User: The target is Skp, the Flavobacterium periplasmic chaperone for outer membrane proteins.

Target sequence: MKKLLALAALSVAMISCQETATAKKDEFKTGYIDTSVLLDKYDKFKDENEKFKVKSEEMGRPLQAKGKQLEAEMANFQRAAQANGPAWAQQKYAELKQREQALLAERNEVLGKIDQEGGKLKDTLVSQIRKYITDYGKKEKFDYILTTSDDAPTVIFAKDSYNLTDKLVKLLNEEYKATKEKK

Starting minibinder: MTTEELFKKLRKAKTEEEVEEVKEEYVEDLIEEYGMSEELAEEAADKIVGKIMRLLNKARRDPDGAFSFKMFKPPLLDLLDTLVKRFEIRALGE

Predicted structure:
């Protein structure tokens, strides 16, 4: 009896030693974001871009009015030149050209201001999106998150499971909606 | 052809030959639409197409180029329309 109990104890120990050890391999985790698709679907970008468009149009409106007035005077020039003679015509043409050059200078100034405002908006939005993606990548343990776009394609092919765009857009839009509801 | 249509055609062009074809189409349009001389229409097209291509190429080299394409298109189109009007005014002085 004592020798039978020792054999049974050894059998239980042998069964316990049959468990196979498995080692988990580190997996290279990557994904990509299609920036062109993200910007089409990101509500904050759409709202800020619409505000920028409206503001740009408002800033340009006085110059457009001046341009139309100058255009009308130029269109009338031939008839007025016939009525007033060549000396008047030469002087009037020089005046119209001078006003055109002044309008060009004013237009370049306004466009410079529009470009400066657009640059600030772009830098702010880019920084916010990059920070969000960086934080997401750290939290989700990504090794790389790549970006691609329609006009600068860096990702020629990837499985659909690597495409993070819709997930990130959803998260970004949820964050933006929460901010708007708080004012 | 509007400046928006011109921009879209140039954005789709894959080769310098295709860009030149779009530019020649635009020259013909400037002659027909505004009565420009061939010389003035070619000068205008050179400047307008050249400015569009520089902006497209700059945006393509920019890691954030998708922002540039989607964000600056409206002010760019306004600038291009203004530039066309300046050549139209110059045509009246010929």
């Amino acid at each position: 009896m004592k020798k039978l109990l020792a054999l049974a104890a050894l059998s239980v120990a042998m069964i316990s030693c049959q468990e196979t050890a498995t080692a988990k391999k580190d997996e290279f985790k990557t994904g990509y974001i299609d920036t062109s698709v993200l910007l089409d679907k990101y509500d904050k970008f759409k709202d800020e871009n619409e505000k920028f468009k409206v503001k740009s149009e408002e800033m340009g409106r006085p110059l457009q009015a001046k341009g139309k007035q100058l255009e009308a005077e130029m269109a009338n020039f031939q008839r007025a030149a016939q009525a007033n003679g060549p000396a008047w015509a030469q002087q009037k043409y020089a005046e119209l050209k001078q006003r055109e050059q002044a309008l060009l200078a004013e237009r370049n100034e306004v466009l410079g201001k529009i470009d400066q405002e657009g640059g600030k908006l772009k830098d702010t939005l880019v920084s916010q999106i990059r920070k969000y993606i960086t934080d997401y990548g750290k939290k989700e343990k990504f090794d790389y998150i790549l970006t691609t776009s329609d006009d600068a394609p860096t990702v020629i092919f990837a499985k659909d499971s690597y495409n993070l765009t819709d997930k990130l857009v959803k998260l970004l839009n949820e964050e933006y909606k929460a901010t708007k509801e708080k004012k | 052809m509007t400046t928006e249509e011109l921009f879209k055609k140039l954005r789709k062009a894959k080769t310098e030959e295709e860009v030149e074809e779009v530019k020649e189409e635009y020259v013909e349009d400037l002659i027909e639409e505004y009565g420009m001389s061939e010389e003035l229409a070619e000068e205008a097209a050179d400047k307008i197409v050249g400015k569009i291509m520089r902006l497209l190429n700059k945006a393509r080299r920019d890691p954030d180029g998708a922002f540039s394409f989607k964000m600056f298109k409206p002010p760019l189109l306004d600038l291009l329309d203004t530039l066309v009007k300046r050549f139209e005014i110059r045509a009246l002085g010929e």

Reply: All structures and binding outcomes here are computed predictions, not laboratory measurements.

User: The binder's loop residue Asp64 touches target Val126 and forms a salt bridge with Arg130. Give me a call on D64S: keep, cut, or indifferent?

Reply: Cut; predicted binding worsens. The mutant cannot be placed reliably on the target, so its contacts are unknown. Serine may lack the charge needed beside this basic patch.

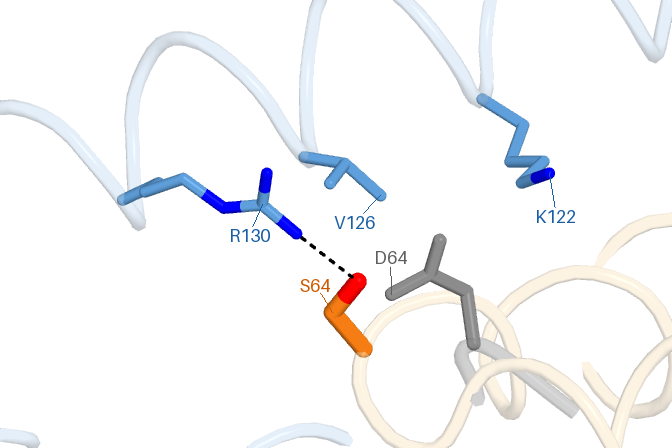
D64S near target Lys122, Val126 and Arg130, with the old side chain gray, the new one orange and target residues blue. These views use one predicted model apiece and draw its polar contacts as dashes; the description keeps to bonds found in a majority of the models.

User: Phe67, in binder helix 4, nestles among target Thr35, Leu39, Phe45, Lys122, Leu125, Val126 and Ile129. How would F67L change engagement?

Reply: It leaves predicted engagement about the same, so Phe67 stays. Leucine still reaches target Leu39, Phe45, Lys122 and Leu125, which apparently fills enough of this largely hydrophobic pocket.

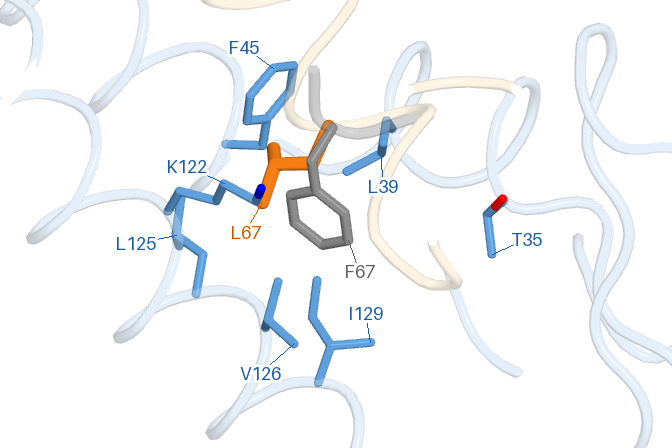
F67L among target residues including Leu39, Phe45, Lys122 and Leu125.

User: Binder Phe69, also in helix 4, rests against target Asp151. Would you estimate that F69K strengthens, weakens or preserves binding?

Reply: It weakens it greatly, by this estimate, and no dependable binding arrangement emerges. Lysine beside aspartate might seem attractive, so the old contact does not explain the result.

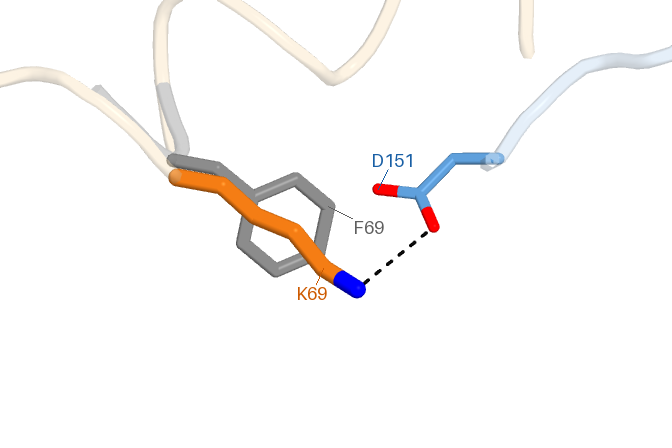
F69K beside target Asp151.

User: In the same helix, binder Met71 touches target Phe45, Gly118, Leu121 and Lys122. Does M71S show enhanced affinity over the working design?

Reply: No, predicted affinity is much diminished, and the mutant's placement is uncertain. Serine is probably too short and polar to fill the space methionine occupies.

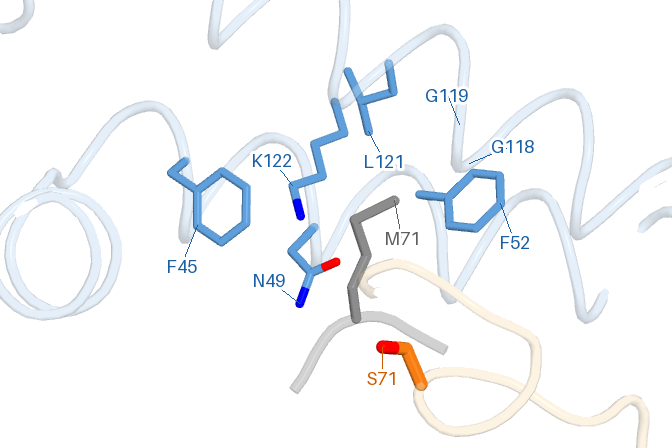
M71S with target Phe45, Phe52, Gly118, Leu121 and Lys122.

User: Binder Ser68, in helix 4, hydrogen-bonds to target Lys122. After S68W, does binding go down?

Reply: No, it is predicted to stay level, so serine remains. Tryptophan lies against target Lys122, and binder Phe72 gains contact with target Asp115. The packing may simply offset the lost hydrogen bond.

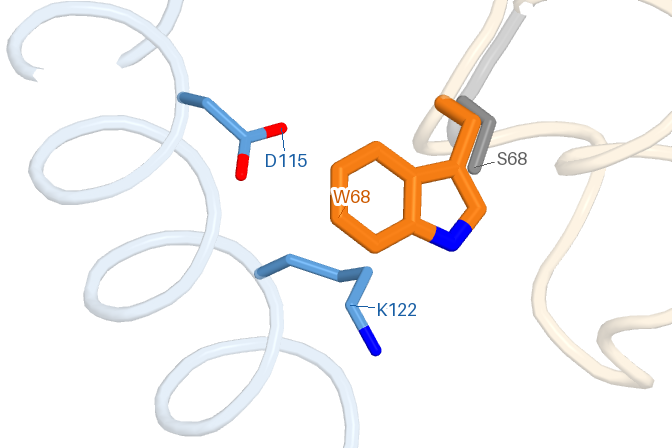
S68W with target Asp115 and Lys122.

User: Farther along helix 4, binder Lys85 forms a salt bridge with target Glu71. What is your call on K85L: keep, cut, or indifferent?

Reply: Keep; predicted binding improves greatly, and this becomes the working design. Leu85 fits against target Gly67 and Glu71, and the surface left open by glycine plausibly suits a nonpolar side chain. Rearrangements elsewhere may contribute: binder Asp64 leaves target Arg130 and replaces binder Asp62 as the partner of target Lys122.

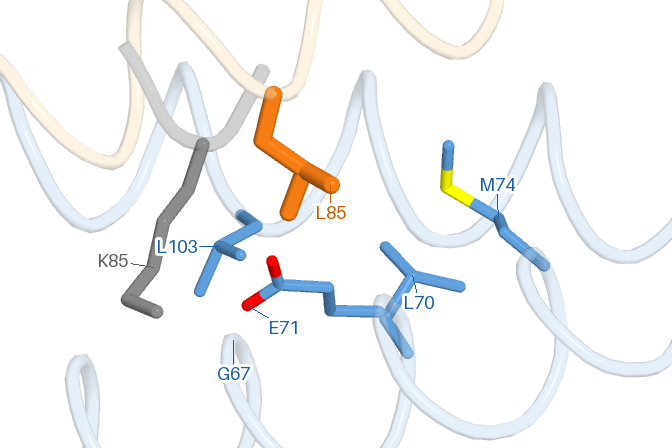
K85L facing target Gly67, Leu70, Glu71 and Met74.

User: Binder Met71 now touches target Phe52 as well as its earlier partners. How would M71I change engagement?

Reply: It sharply weakens modelled engagement. The binder shifts, and isoleucine retains target Phe45, Phe52 and Lys122 but loses Gly118 and Leu121. Hydrophobicity alone seems insufficient; the pocket likely favors methionine's long, flexible, unbranched chain.

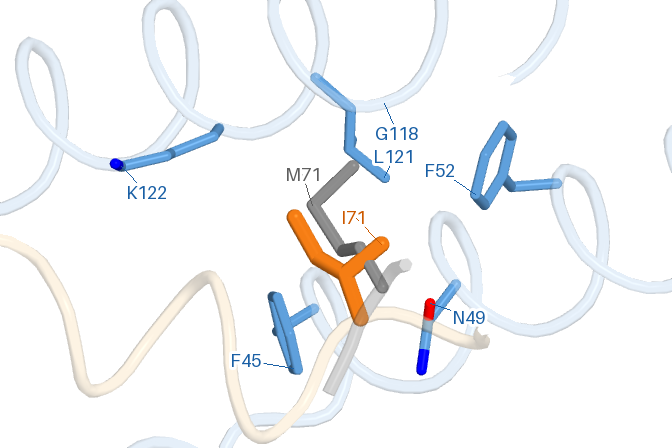
M71I with target Phe45, Phe52, Gly118, Leu121 and Lys122.

User: Next door, binder Phe72 contacts target Phe52, Ile114 and Gly118. What is your best estimate for F72H: stronger, weaker or preserved binding?

Reply: Far weaker, by this estimate, with no trustworthy structure from which to read contacts. Histidine keeps a ring, but is probably too small and polar for this greasy patch.

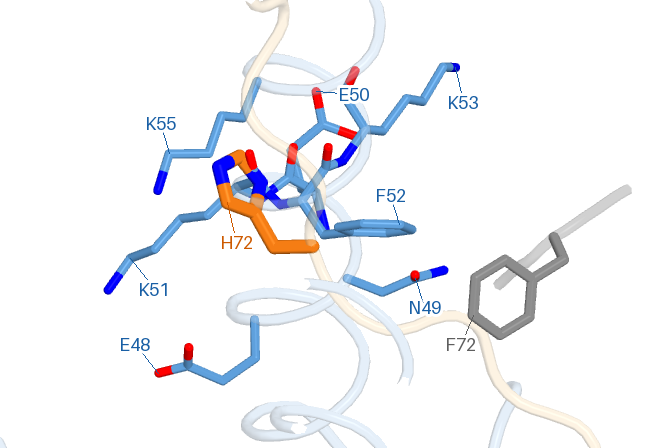
F72H laid onto the earlier design's pose, near target Asn49, Phe52 and Lys53.

User: Lys51, in binder helix 3, sits close to the likewise positive target Arg107. Does K51E show enhanced affinity over the working design?

Reply: Yes, predicted affinity is enhanced, and the working design becomes K85L+K51E. Glu51 forms a salt bridge with target Arg107, so turning repulsion into attraction is the likely reason.

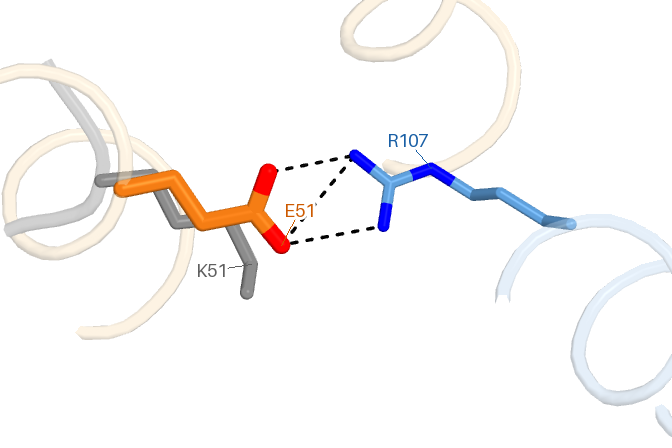
K51E beside target Arg107.

User: Back to binder Met71, lodged between target Phe45, Phe52 and the helix carrying Leu121. After M71N, does binding go down?

Reply: Yes, predicted binding falls steeply. The binder moves, asparagine only grazes target Asn49, Lys53 and Ser56, and binder Arg11 and Glu51 lose their salt bridges. Alongside serine and isoleucine, this suggests the site needs both reach and nonpolar character.

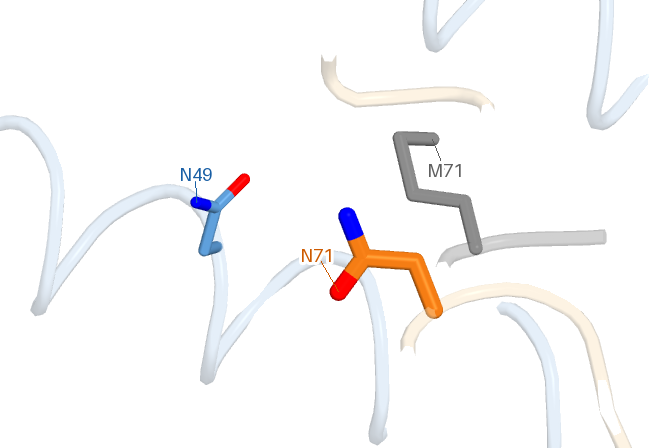
M71N near target Asn49, with the old binder laid onto the new pose.

User: Binder Leu79, midway along helix 4, lies against target Arg107, Val110 and Leu111, with a backbone hydrogen bond to that arginine. Is L79Y a keep, a cut, or indifferent?

Reply: Cut; computed binding worsens. Tyrosine touches target Leu104, Arg107, Asn108 and Leu111, giving up Val110 and the hydrogen bond. Binder Glu51 also loses its bridge to target Arg107, so the bulkier ring may disturb that arginine's position.

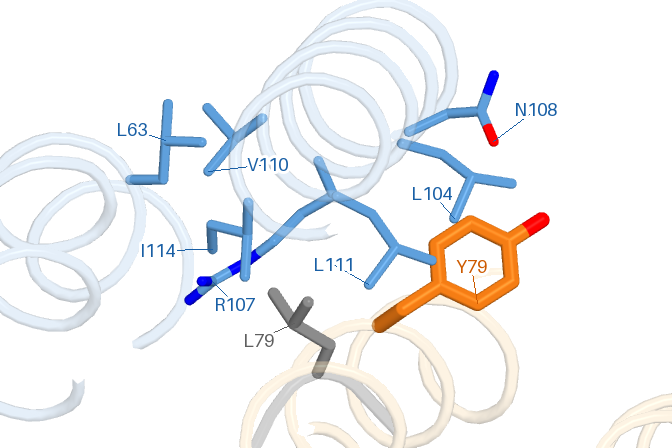
L79Y among target Leu104, Arg107, Asn108, Val110 and Leu111.

User: Binder Arg86, in helix 4, touches target Glu100 and Leu104 and pairs with the glutamate's charge. How would R86I change engagement?

Reply: It strengthens predicted engagement and joins the working design. Isoleucine gives up the salt bridge but keeps both neighbors and adds target Leu103, while binder Thr82 gains a hydrogen bond to target Gln64. Covering the leucines probably outweighs the charge pair.

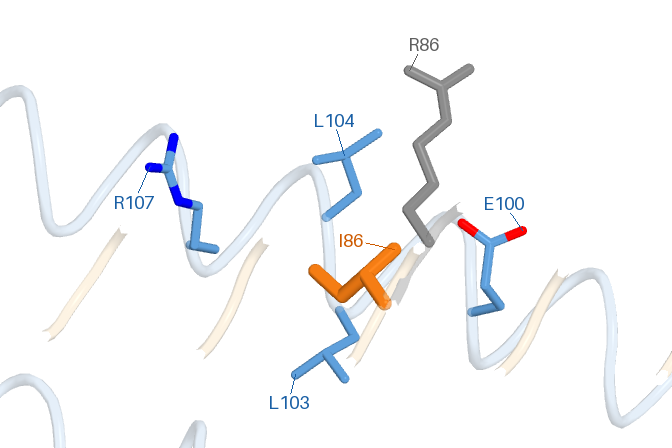
R86I with target Glu100, Leu103 and Leu104.

User: With binder Ile86 against target Glu100, Leu103 and Leu104, would I86V strengthen, weaken or preserve binding?

Reply: It preserves it, by this estimate, and isoleucine stays. Valine reaches the same residues, suggesting that either branched hydrophobic side chain suffices.

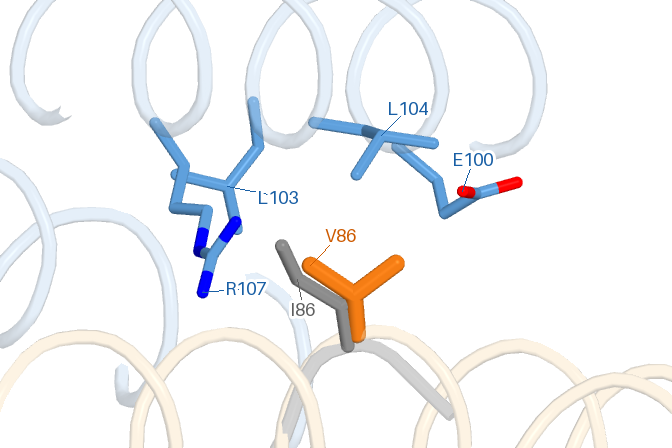
I86V with target Glu100, Leu103 and Leu104.

User: Binder Leu83, a helical turn earlier, leans on target Arg107. Does L83D show enhanced affinity over the working design?

Reply: No, expected affinity is greatly diminished. The binder repositions, and aspartate merely brushes target Lys68 instead of pairing with Arg107. Distant contacts with target Thr35 and Asp151 go too. Putting a charge where leucine was packed is probably costly, even near an opposite charge.

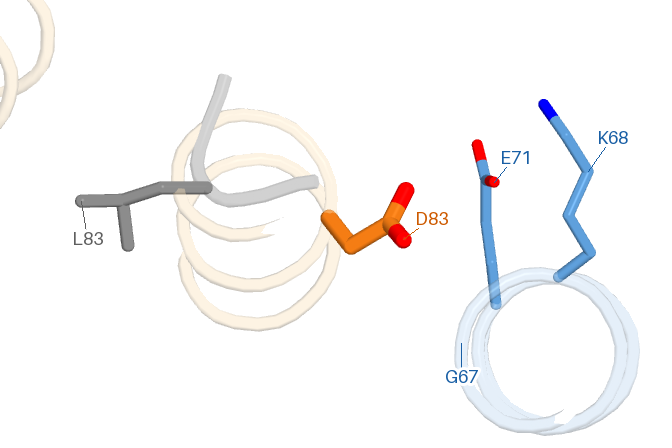
L83D near target Gly67, Lys68 and Glu71, with the old binder laid onto the new pose.

User: Binder Ser68 still hydrogen-bonds to target Lys122. After S68D, does binding go down?

Reply: No, modelled binding stays level, and serine is retained. Aspartate forms a salt bridge with target Lys122, but binder Asp64 loses its own bridge to that lysine, so the exchange may cancel out.

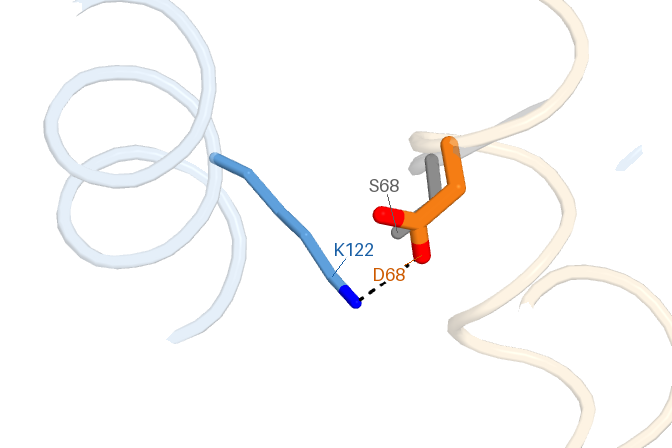
S68D beside target Lys122.

User: Arg60, in binder helix 3, rests on target Asp151. Give me a call on R60M: keep, cut, or indifferent?

Reply: Indifferent; predicted binding is flat, so arginine stays. Methionine makes the same contact, which suggests that positive charge adds little here.

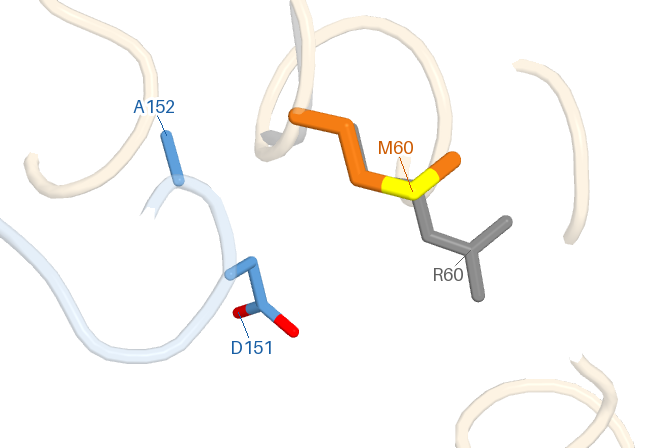
R60M with target Asp151 and Ala152.

User: Binder Gly93, at the tip of helix 4, makes a backbone hydrogen bond to target Tyr93. How would G93M change engagement?

Reply: It leaves computed engagement essentially unchanged, and the substitution is not adopted. Methionine keeps the bond and lies against target Met74, Tyr93 and Lys97. However, binder Ile89 loses touch with target Met74, possibly offsetting the gain.

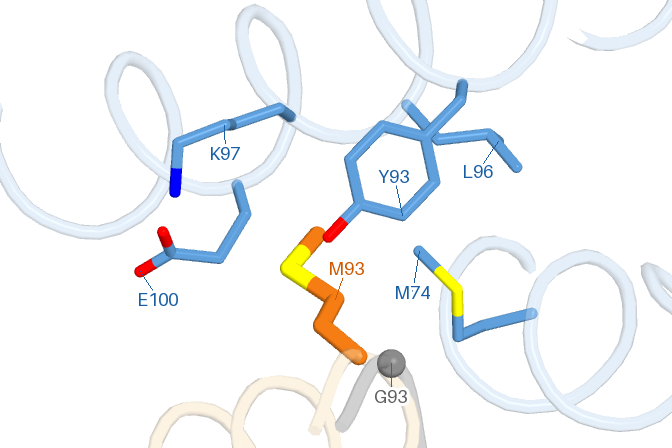
G93M with target Met74, Tyr93 and Lys97.

User: Which design comes out best overall?

Reply: The one carrying K51E+K85L+R86I, which has a confidently modelled interface and is predicted to bind far better than the start.

Final sequence: MTTEELFKKLRKAKTEEEVEEVKEEYVEDLIEEYGMSEELAEEAADKIVGEIMRLLNKARRDPDGAFSFKMFKPPLLDLLDTLVLIFEIRALGE

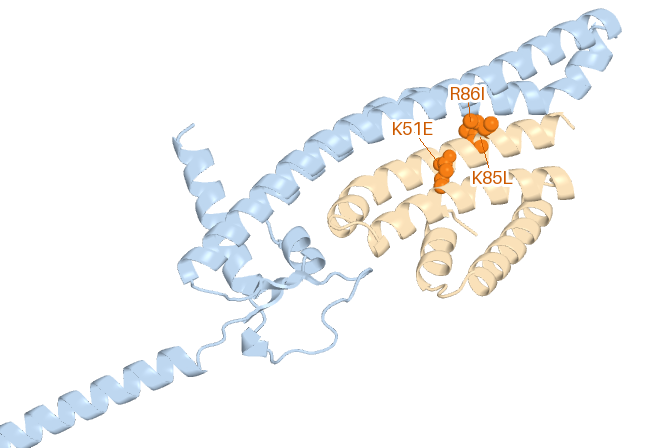
The whole final complex, with the target pale blue, the binder pale orange and the side chains of K51E+K85L+R86I as orange spheres.

User: What does this target want from a binder?

Reply: The predictions favor a long hydrophobic face on binder helix 4, with side chains matched in shape. That means methionine at 71 and phenylalanine at 72 for the region around target Phe52 and Gly118, and leucines at 79 and 83 beside target Arg107. Binder position 67 accepts phenylalanine or leucine. Leucine at 85 and isoleucine or valine at 86 are favored over basic residues, despite the salt bridges those make.

Around that face, the predictions favor binder Glu51 opposite target Arg107 and binder Asp64 near target Lys122 and Arg130. They also favor keeping binder Phe69, for unclear reasons. Binder positions 60, 68 and 93 tolerate the substitutions tried, without clear benefit.

The changes to avoid, by these predictions, are polar or charged replacements at binder positions 69, 71, 72 and 83, branched isoleucine at 71, bulky tyrosine at 79 and removal of the charge at 64.